Student: The target is a DUF5594 domain-containing protein from Burkholderiaceae, with this sequence: MNANDWQKFEDEFAIRIAERIGGLYHAQQVTVDVVRHESGHPSRVRIGAKSREGDTGFPYLLNVHLTWRERAIKELLANPDNFDAYLESLPGKMQRWMQERPIDFGSRTQREPLERLYLDHFDV

The starting design is a 63-residue minibinder: MKEFLLAIFRQMTYYEVDKLNLALHKLMEENENKGNEKTAEFIDKIIDITIEVMEEKQFGLPQ

Co-folded model of the target and the binder:
């Protein structure tokens, strides 16, 4: 993908994903934001702790990157018609991902400072 | 080749595979910019294998 495609995904889609997910977790003192494309680093949505020591009690940083395959982003850019439905599906997807993965906002047992969740599709 | 790479990546930690994945993305992008499309496609296949291994480690699948 070229720089314009990455920027379009970031500005028109990823920001809306981050806002939707951020609304689910504001009470848990986490930040959800867009991390922009850099050479070798795809555009992604990051779920991280708002504070290391004062707010969460974590001894270390929670840091999860939602990363879509480049081919999935290309498909979305070419045909965005189902994106609103994808946004509405995110609460259920987040609940499922949390059940299947050790994303624990309150645990001190986090062993990895960064977790990357790769996603193949923008589907419901 | 896939089975060989899976065996190697499974012996690495999640963070080691993640670092390799990012380096491969950078190398793929450099080759795309140079017009080396065949090389970029090959690197993309290796990226897919790193993702498969990262998912195994995230889900606690056998290694």
């Amino acid at each position: 993908m070229n720089a314009n495609d990455w920027q379009k995904f970031e500005d028109e889609f990823a920001i809306r994903i981050a806002e939707r997910i951020g609304g689910l977790y504001h009470a848990q003192q986490v930040t959800v934001d867009v991390v922009r494309h850099e050479s070798g680093h795809p555009s992604r949505v990051r779920i991280g702790a708002k504070s290391r020591e004062g707010d969460t009690g974590f001894p270390y940083l929670l840091n999860v990157h939602l990363t879509w395959r480049e081919r999935a982003i290309k498909e979305l850019l070419a045909n965005p018609d189902n994106f609103d439905a994808y946004l509405e599906s995110l609460p259920g997807k987040m609940q499922r991902w949390m059940q299947e993965r050790p994303i624990d906002f309150g645990s001190r047992t986090q062993r990895e400072p960064l977790e990357r969740l790769y996603l193949d599709h923008f589907d419901v | 080749m896939k089975e060989f790479l899976l065996a190697i990546f499974r012996q690495m930690t999640y963070y080691e595979v993640d670092k390799l994945n990012l380096a491969l993305h950078k190398l793929m992008e450099e080759n795309e910019n140079k017009g080396n499309e065949k090389t970029a496609e090959f690197i993309d296949k290796i990226i897919d294998i790193t993702i498969e291994v990262m998912e195994e480690k995230q889900f606690g699948l056998p290694q």

Where do they meet?

Tutor: The binder's second and third helices cover the target's strand from Glu115 to Tyr118, its loop from His37 to Pro42, a charged patch from Arg69 to Arg71, and the region around Pro102 and Phe105. Every structure and binding outcome here is a computer prediction, with nothing measured.

Student: What does the binder mutation Phe59Met do?

Tutor: Phe59, on the third helix, rests against the target's Glu100 and Arg101. Predicted affinity is essentially unchanged, so the starting design remains the current lead. Methionine only grazes Arg101, suggesting that the ring's contacts contribute little.

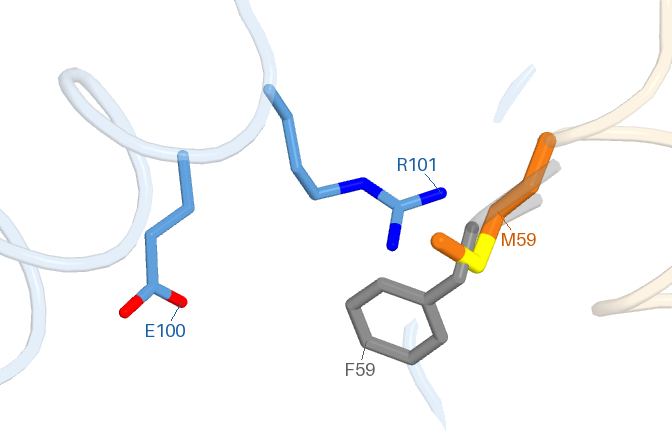
Phe59Met beside the target's Glu100 and Arg101, with the old side chain gray, the new one orange and target residues blue. In every panel, a dashed line is a polar contact in that particular model; some don't hold up in repeat predictions, and the text doesn't count them.

Student: And Leu22Met with Lys26Met, on the second helix?

Tutor: Leu22 lies against the target's His41 and Arg116, and Lys26 against its Gly40. The variant ranks about level and is not kept. The methionines retain the His41 and Gly40 contacts, which may be enough, although binder Tyr14 and Glu29 lose hydrogen bonds to the target's backbone.

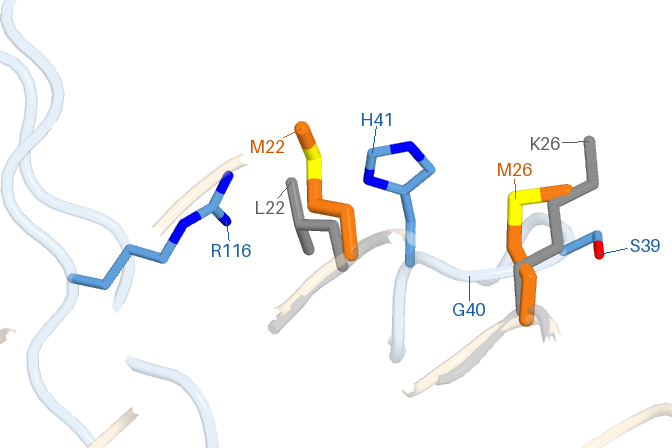
Leu22Met and Lys26Met near the target's Gly40, His41 and Arg116.

Student: Glu29 hydrogen-bonds to the target's His37 and Gly40 backbone. What about Glu29Asp?

Tutor: Predicted affinity falls, and no reliable pose emerges. Aspartate keeps the charge but is one carbon shorter, so it may not reach that loop.

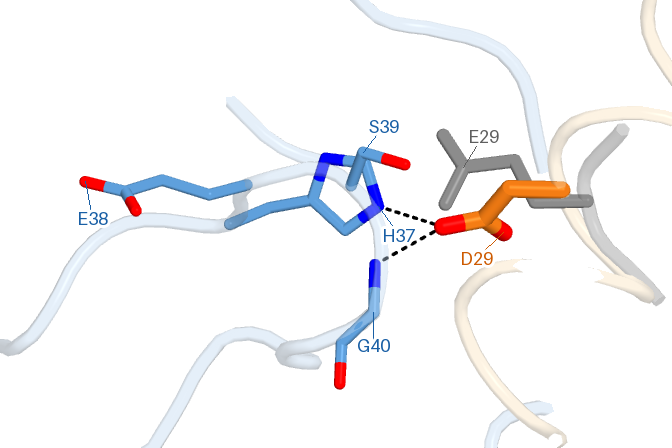
Glu29Asp beside the target's loop from His37 to Gly40.

Student: What about Glu29Arg with Ile51Leu?

Tutor: Besides Glu29's loop bonds, this involves Ile51, which sits against the target's Arg69 and Tyr118. The calculation disfavors the pair and cannot place the binder with confidence. Arginine cannot accept hydrogen bonds as glutamate does, but leucine could share the blame.

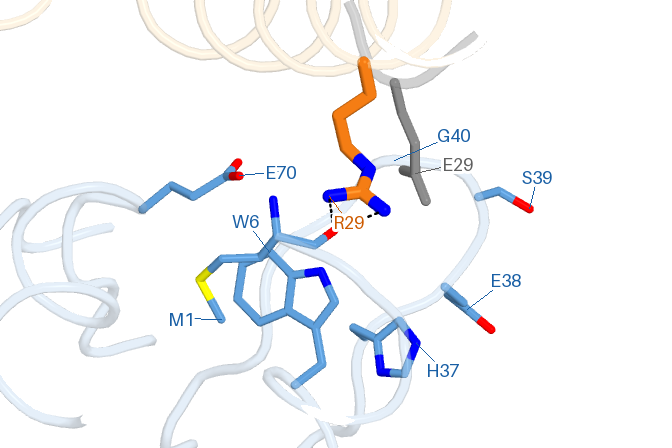
Glu29Arg with target residues including His37 and Gly40.

Student: On the third helix, Glu55 grazes the target's Tyr118, and Gln58 hydrogen-bonds to its Arg116 backbone. How do Glu55Lys and Gln58Tyr fare?

Tutor: Predicted affinity rises, making this the current lead. Lys55 lies along the target's Tyr118 and forms a salt bridge with Asp120. Tyr58 nestles against the target's Pro102, Phe105 and Glu115, hydrogen-bonding to Trp97 and, through the backbone, to Arg108. Complementary charge and a larger packing surface could both help.

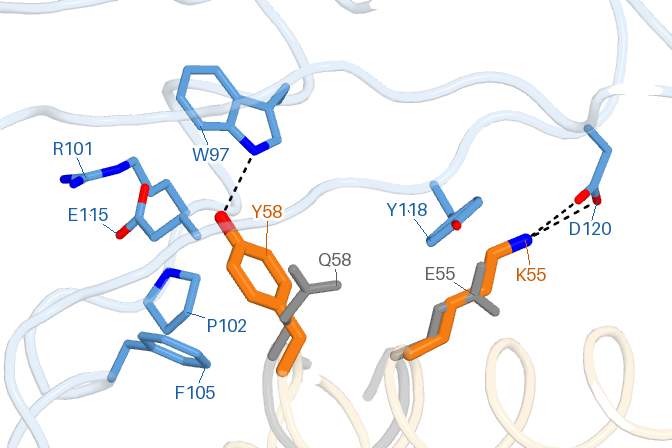
Gln58Tyr and Glu55Lys among the target's Trp97, Pro102, Phe105, Tyr118 and Asp120.

Student: What about Met1Ser, His25Met, Met28Lys and Glu37Asp together?

Tutor: Binder Met1 and Glu37 have no lasting target contact. His25 touches the target's Gly40 and Pro42 and hydrogen-bonds to Tyr118, while Met28 brushes its Glu70. The variant ranks higher and becomes the current lead, carrying all four mutations. Lys28 forms a salt bridge with Glu70, Met25 keeps the Gly40 and Pro42 packing, and Ser1 and Asp37 stay clear. The new charge pair is a plausible reason, though no mutation is isolated.

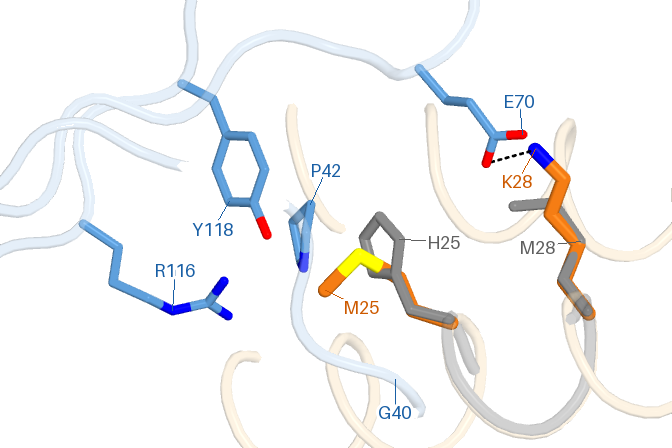
His25Met and Met28Lys near the target's Gly40, Pro42, Glu70 and Tyr118.

Student: And Met25Asn, where methionine covers the target's Gly40 and Pro42?

Tutor: The modelled interface deteriorates. Asparagine keeps only Gly40, and binder Tyr14 loses the target's Phe105. A short polar side chain probably covers the proline poorly.

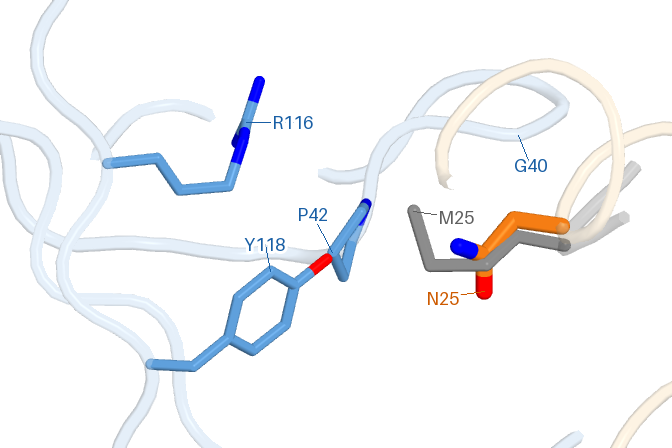
Met25Asn beside the target's Gly40 and Pro42.

Student: Asp18 forms a salt bridge with the target's Arg116, and Tyr58 has its niche by Trp97 and Phe105. What do Asp18Thr and Tyr58His do?

Tutor: Predicted affinity falls sharply. Thr18 loses the bridge and just skims the target's Leu114. His58 touches the target's Pro102, Glu115 and Leu117 but loses Trp97, Phe105 and Arg108. Either the missing charge or the smaller ring could be responsible.

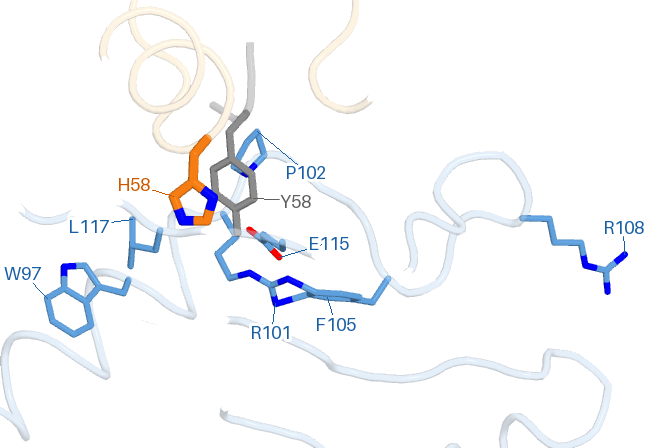
Tyr58His among the target's Trp97, Pro102, Phe105, Glu115 and Leu117.

Student: In the current lead, Ile51 rests on the target's Tyr118. How about Ile51Met?

Tutor: It ranks lower. Methionine touches both Tyr118 and the target's Arg69, so the contacts don't explain the decline. Its greater flexibility might carry a cost.

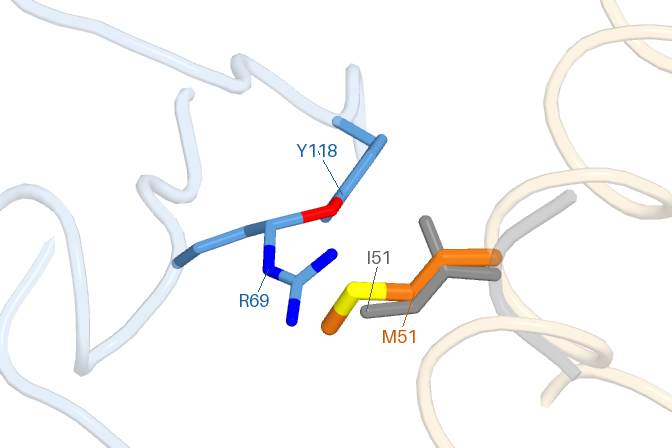
Ile51Met beside the target's Arg69 and Tyr118.

Student: And Glu29Arg with Asp48Pro?

Tutor: Glu29 holds the target's His37 loop, and Asp48 forms salt bridges with its Arg69 and Arg71. The calculation strongly disfavors this variant and finds no dependable pose. Both acids disappear, and proline probably disrupts the third helix too.

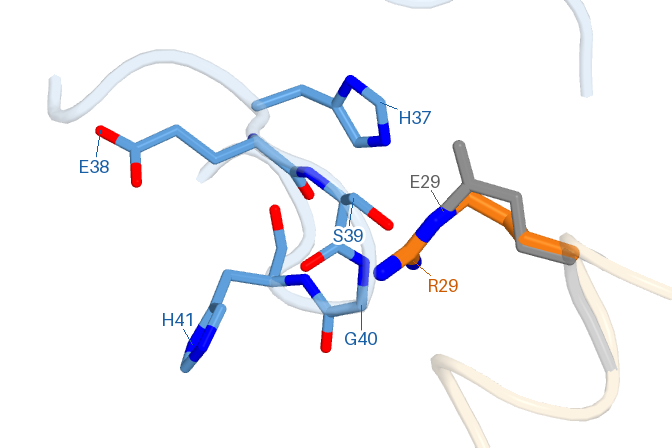
Glu29Arg near the target's His37 and Gly40, with the variant overlaid on the earlier design's pose.

Student: Glu32 sits near a like charge, the target's Glu70, and Ile51 on its Tyr118. What about Glu32Met with Ile51Val?

Tutor: The modelled interface deteriorates markedly. Met32 hardly reaches the target's Met1, while Val51 touches its Arg69 and Tyr118. Elsewhere, contacts are both gained and lost, and they offer no clear explanation. Removing an apparent repulsion evidently doesn't guarantee a better prediction.

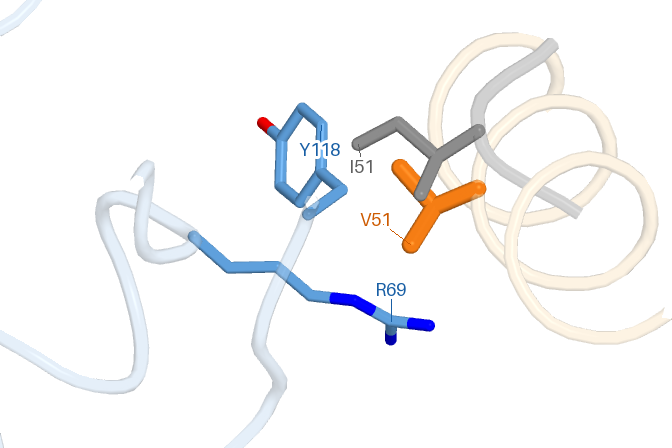
Ile51Val beside the target's Arg69 and Tyr118.

Student: Asn21, on the second helix, hydrogen-bonds to the target's Arg116 and Tyr118. What does Asn21Ala do?

Tutor: The calculation favors it, and it becomes the current lead. Alanine scarcely touches Tyr118, while binder Asp44 gains a salt bridge with the target's Arg69. Perhaps the hydrogen bonds merely repaid the cost of shedding water, and a small, helix-friendly residue lets the surfaces settle better.

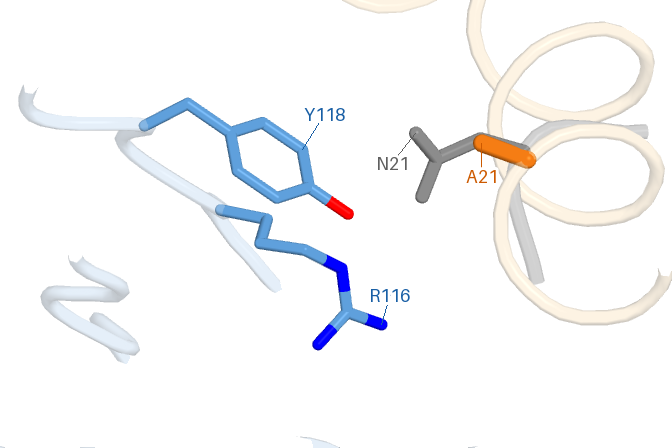
Asn21Ala beside the target's Arg116 and Tyr118.

Student: What about Met25Leu, Lys26Asn, Glu29Asn and Tyr58Phe?

Tutor: Met25 now covers the target's Pro42 and Tyr118, Lys26 brushes its Ser39 and Gly40, and Glu29 bonds to its His37. Tyr58 packs in its niche, now hydrogen-bonding to the target's Glu115. The variant ranks far lower, with no trustworthy pose. Losing Glu29 fits the earlier declines, but the missing tyrosine hydroxyl or the other mutations may also matter.

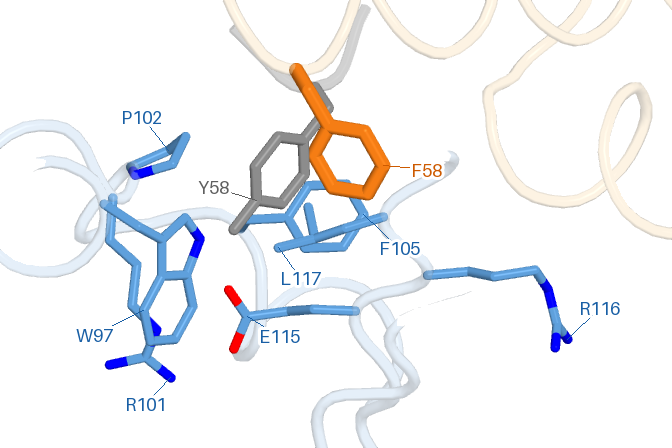
Tyr58Phe near the target's Pro102, Phe105 and Glu115, with the variant overlaid on the earlier design's pose.

Student: Asp18 pairs with the target's Arg116, and Lys28 with its Glu70. How do Asp18Glu and Lys28Phe fare?

Tutor: Predicted affinity drops steeply, and the binder's placement becomes uncertain. Phenylalanine cannot form a salt bridge, and the longer glutamate may fit Arg116 poorly. Their effects can't be separated.

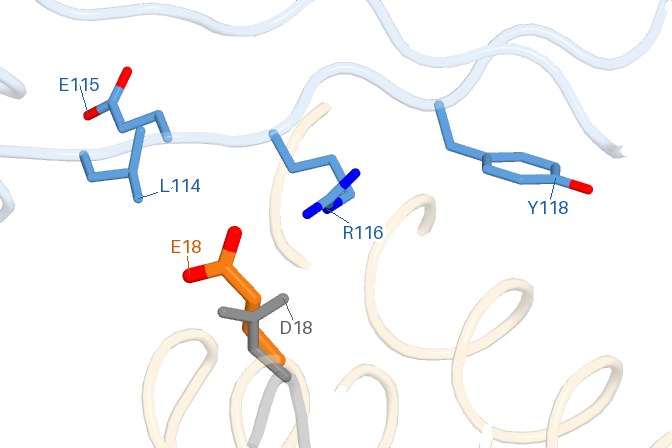
Asp18Glu near the target's Arg116 and Tyr118.

Student: And Glu29Arg with Asp48Met, at the acids facing the target's His37 and its Arg69 and Arg71?

Tutor: The calculation heavily disfavors them, again without a convincing pose. Methionine suits helices, so backbone disruption by proline probably wasn't the whole story earlier. Both variants share Arg29 and the loss of Asp48's charge.

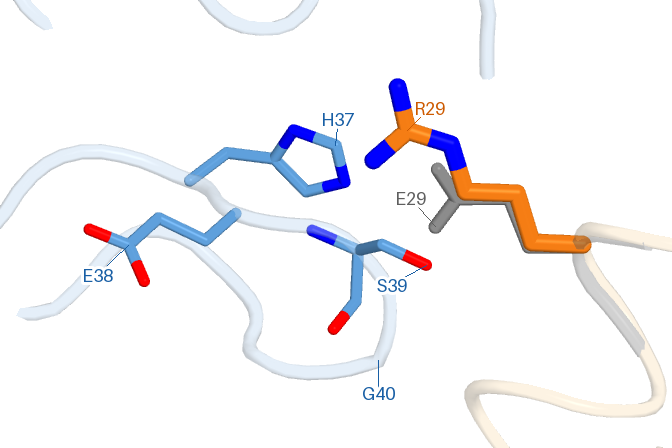
Glu29Arg near the target's His37 and Gly40, with the variant overlaid on the earlier design's pose.

Student: What about Glu32Leu with Lys55Leu?

Tutor: Glu32 neighbors the target's Glu70, while Lys55 lies on its Tyr118 and pairs with Asp120. This ranks much lower. Leu32 makes no lasting contact, and Leu55 only skims the target's Leu117 and Tyr118. Binder Tyr58 also trades the target's Pro102 and Glu115 for Trp97 and Arg101. The lost salt bridge is a likely contributor, though both variants replacing Glu32 fare badly.

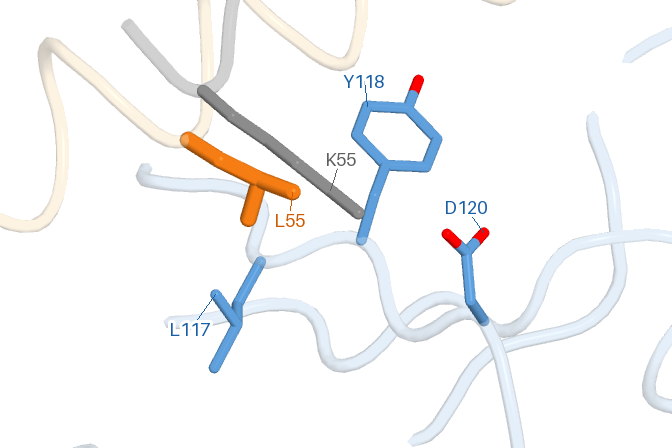
Lys55Leu near the target's Leu117, Tyr118 and Asp120.

Student: Met25 covers the target's Pro42 and Tyr118, and Ile47 grazes its Arg69. What do Met25Trp and Ile47Phe do?

Tutor: Predicted affinity falls a long way. Trp25 touches the target's Trp6 and Gly40 through Pro42, and Phe47 its Arg69 and Tyr118. However, the pose shifts and binder Ile51 loses Arg69. The bulky rings may push the helices out of place.

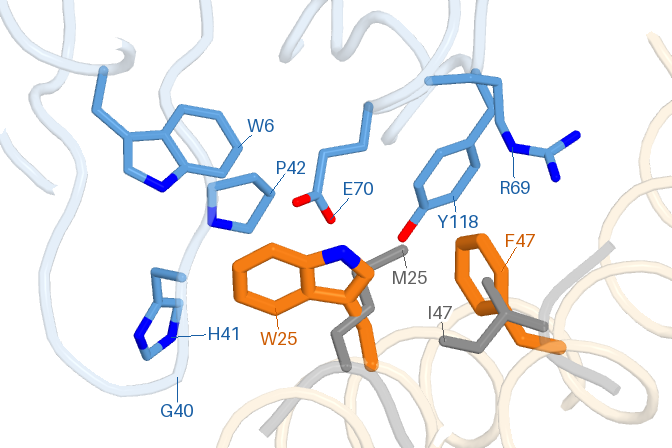
Met25Trp and Ile47Phe among the target's Trp6, Pro42, Arg69 and Tyr118.

Student: And Lys55Asn alone, where lysine meets the target's Tyr118 and Asp120?

Tutor: The modelled interface deteriorates. Asparagine hydrogen-bonds to the Tyr118 backbone but loses the packing and the salt bridge. Together with the leucine variant, this suggests that position 55 needs length and positive charge.

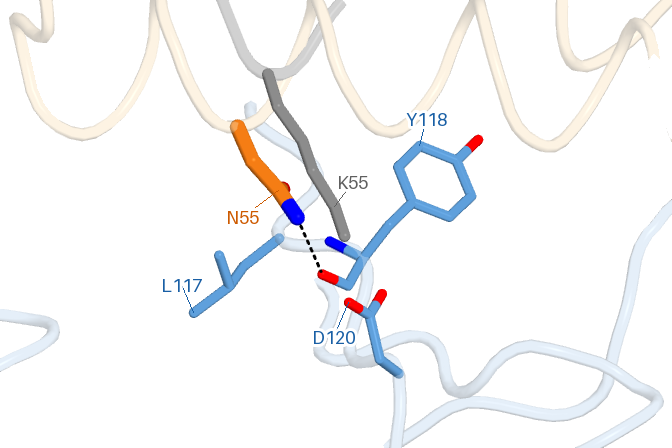
Lys55Asn near the target's Tyr118 and Asp120.

Student: Asp44 forms salt bridges with the target's Arg69 and Arg71, and Phe59 now just brushes its Pro102. What about Asp44Glu with Phe59Tyr?

Tutor: The variant ranks higher and becomes the current lead. Glu44 keeps both bridges, despite approaching the target's Glu70, and Tyr59 lightly touches its Pro102 and Arg108. The contacts don't clearly explain the gain, though glutamate's reach and helix preference may help.

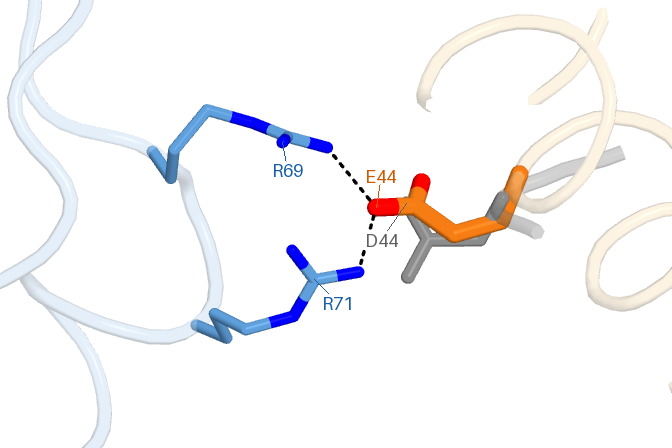
Asp44Glu beside the target's Arg69 and Arg71.

Student: Which design is best overall?

Tutor: That last variant, which ranks far above the start and has a confidently modelled interface. It carries Met1Ser, Asn21Ala, His25Met, Met28Lys, Glu37Asp, Asp44Glu, Glu55Lys, Gln58Tyr and Phe59Tyr.

Its sequence is: SKEFLLAIFRQMTYYEVDKLALALMKLKEENENKGNDKTAEFIEKIIDITIEVMKEKYYGLPQ

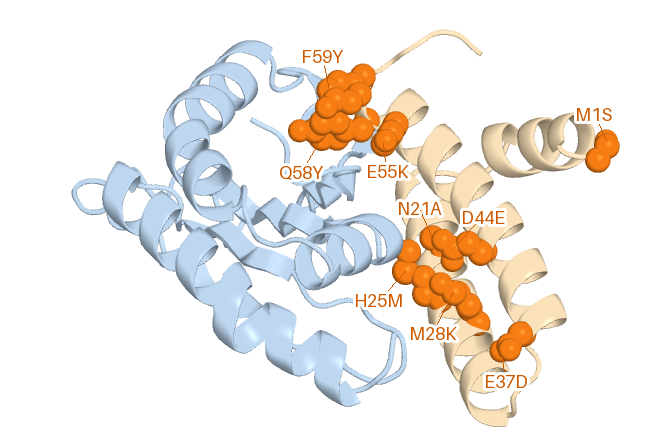
The final complex, with the target pale blue, the binder pale orange and side chains that differ from the start as orange spheres.

Student: So what does this target want from a binder?

Tutor: The predictions favor matched charges: Asp18 facing the target's Arg116, acids at 44 and 48 facing its Arg69 and Arg71, Lys28 facing its Glu70, and Lys55 facing its Asp120. They also favor Glu29, long enough to hydrogen-bond to the target's His37 loop.

For packing, they favor Met25 over the target's Pro42, Ile51 against its Tyr118, and Tyr58 against its Pro102 and Phe105, with a small alanine at binder position 21. Single mutations support the choices at 21, 25, 29, 51 and 55, while the others rest on combined mutations.

The calculation disfavors shortening Glu29 or Lys55, putting a short polar residue at 25, and adding bulky rings at 25 and 47 together. It also disfavors variants that swap charged interface residues for hydrophobic ones, even at Glu32, where the charge looks misplaced.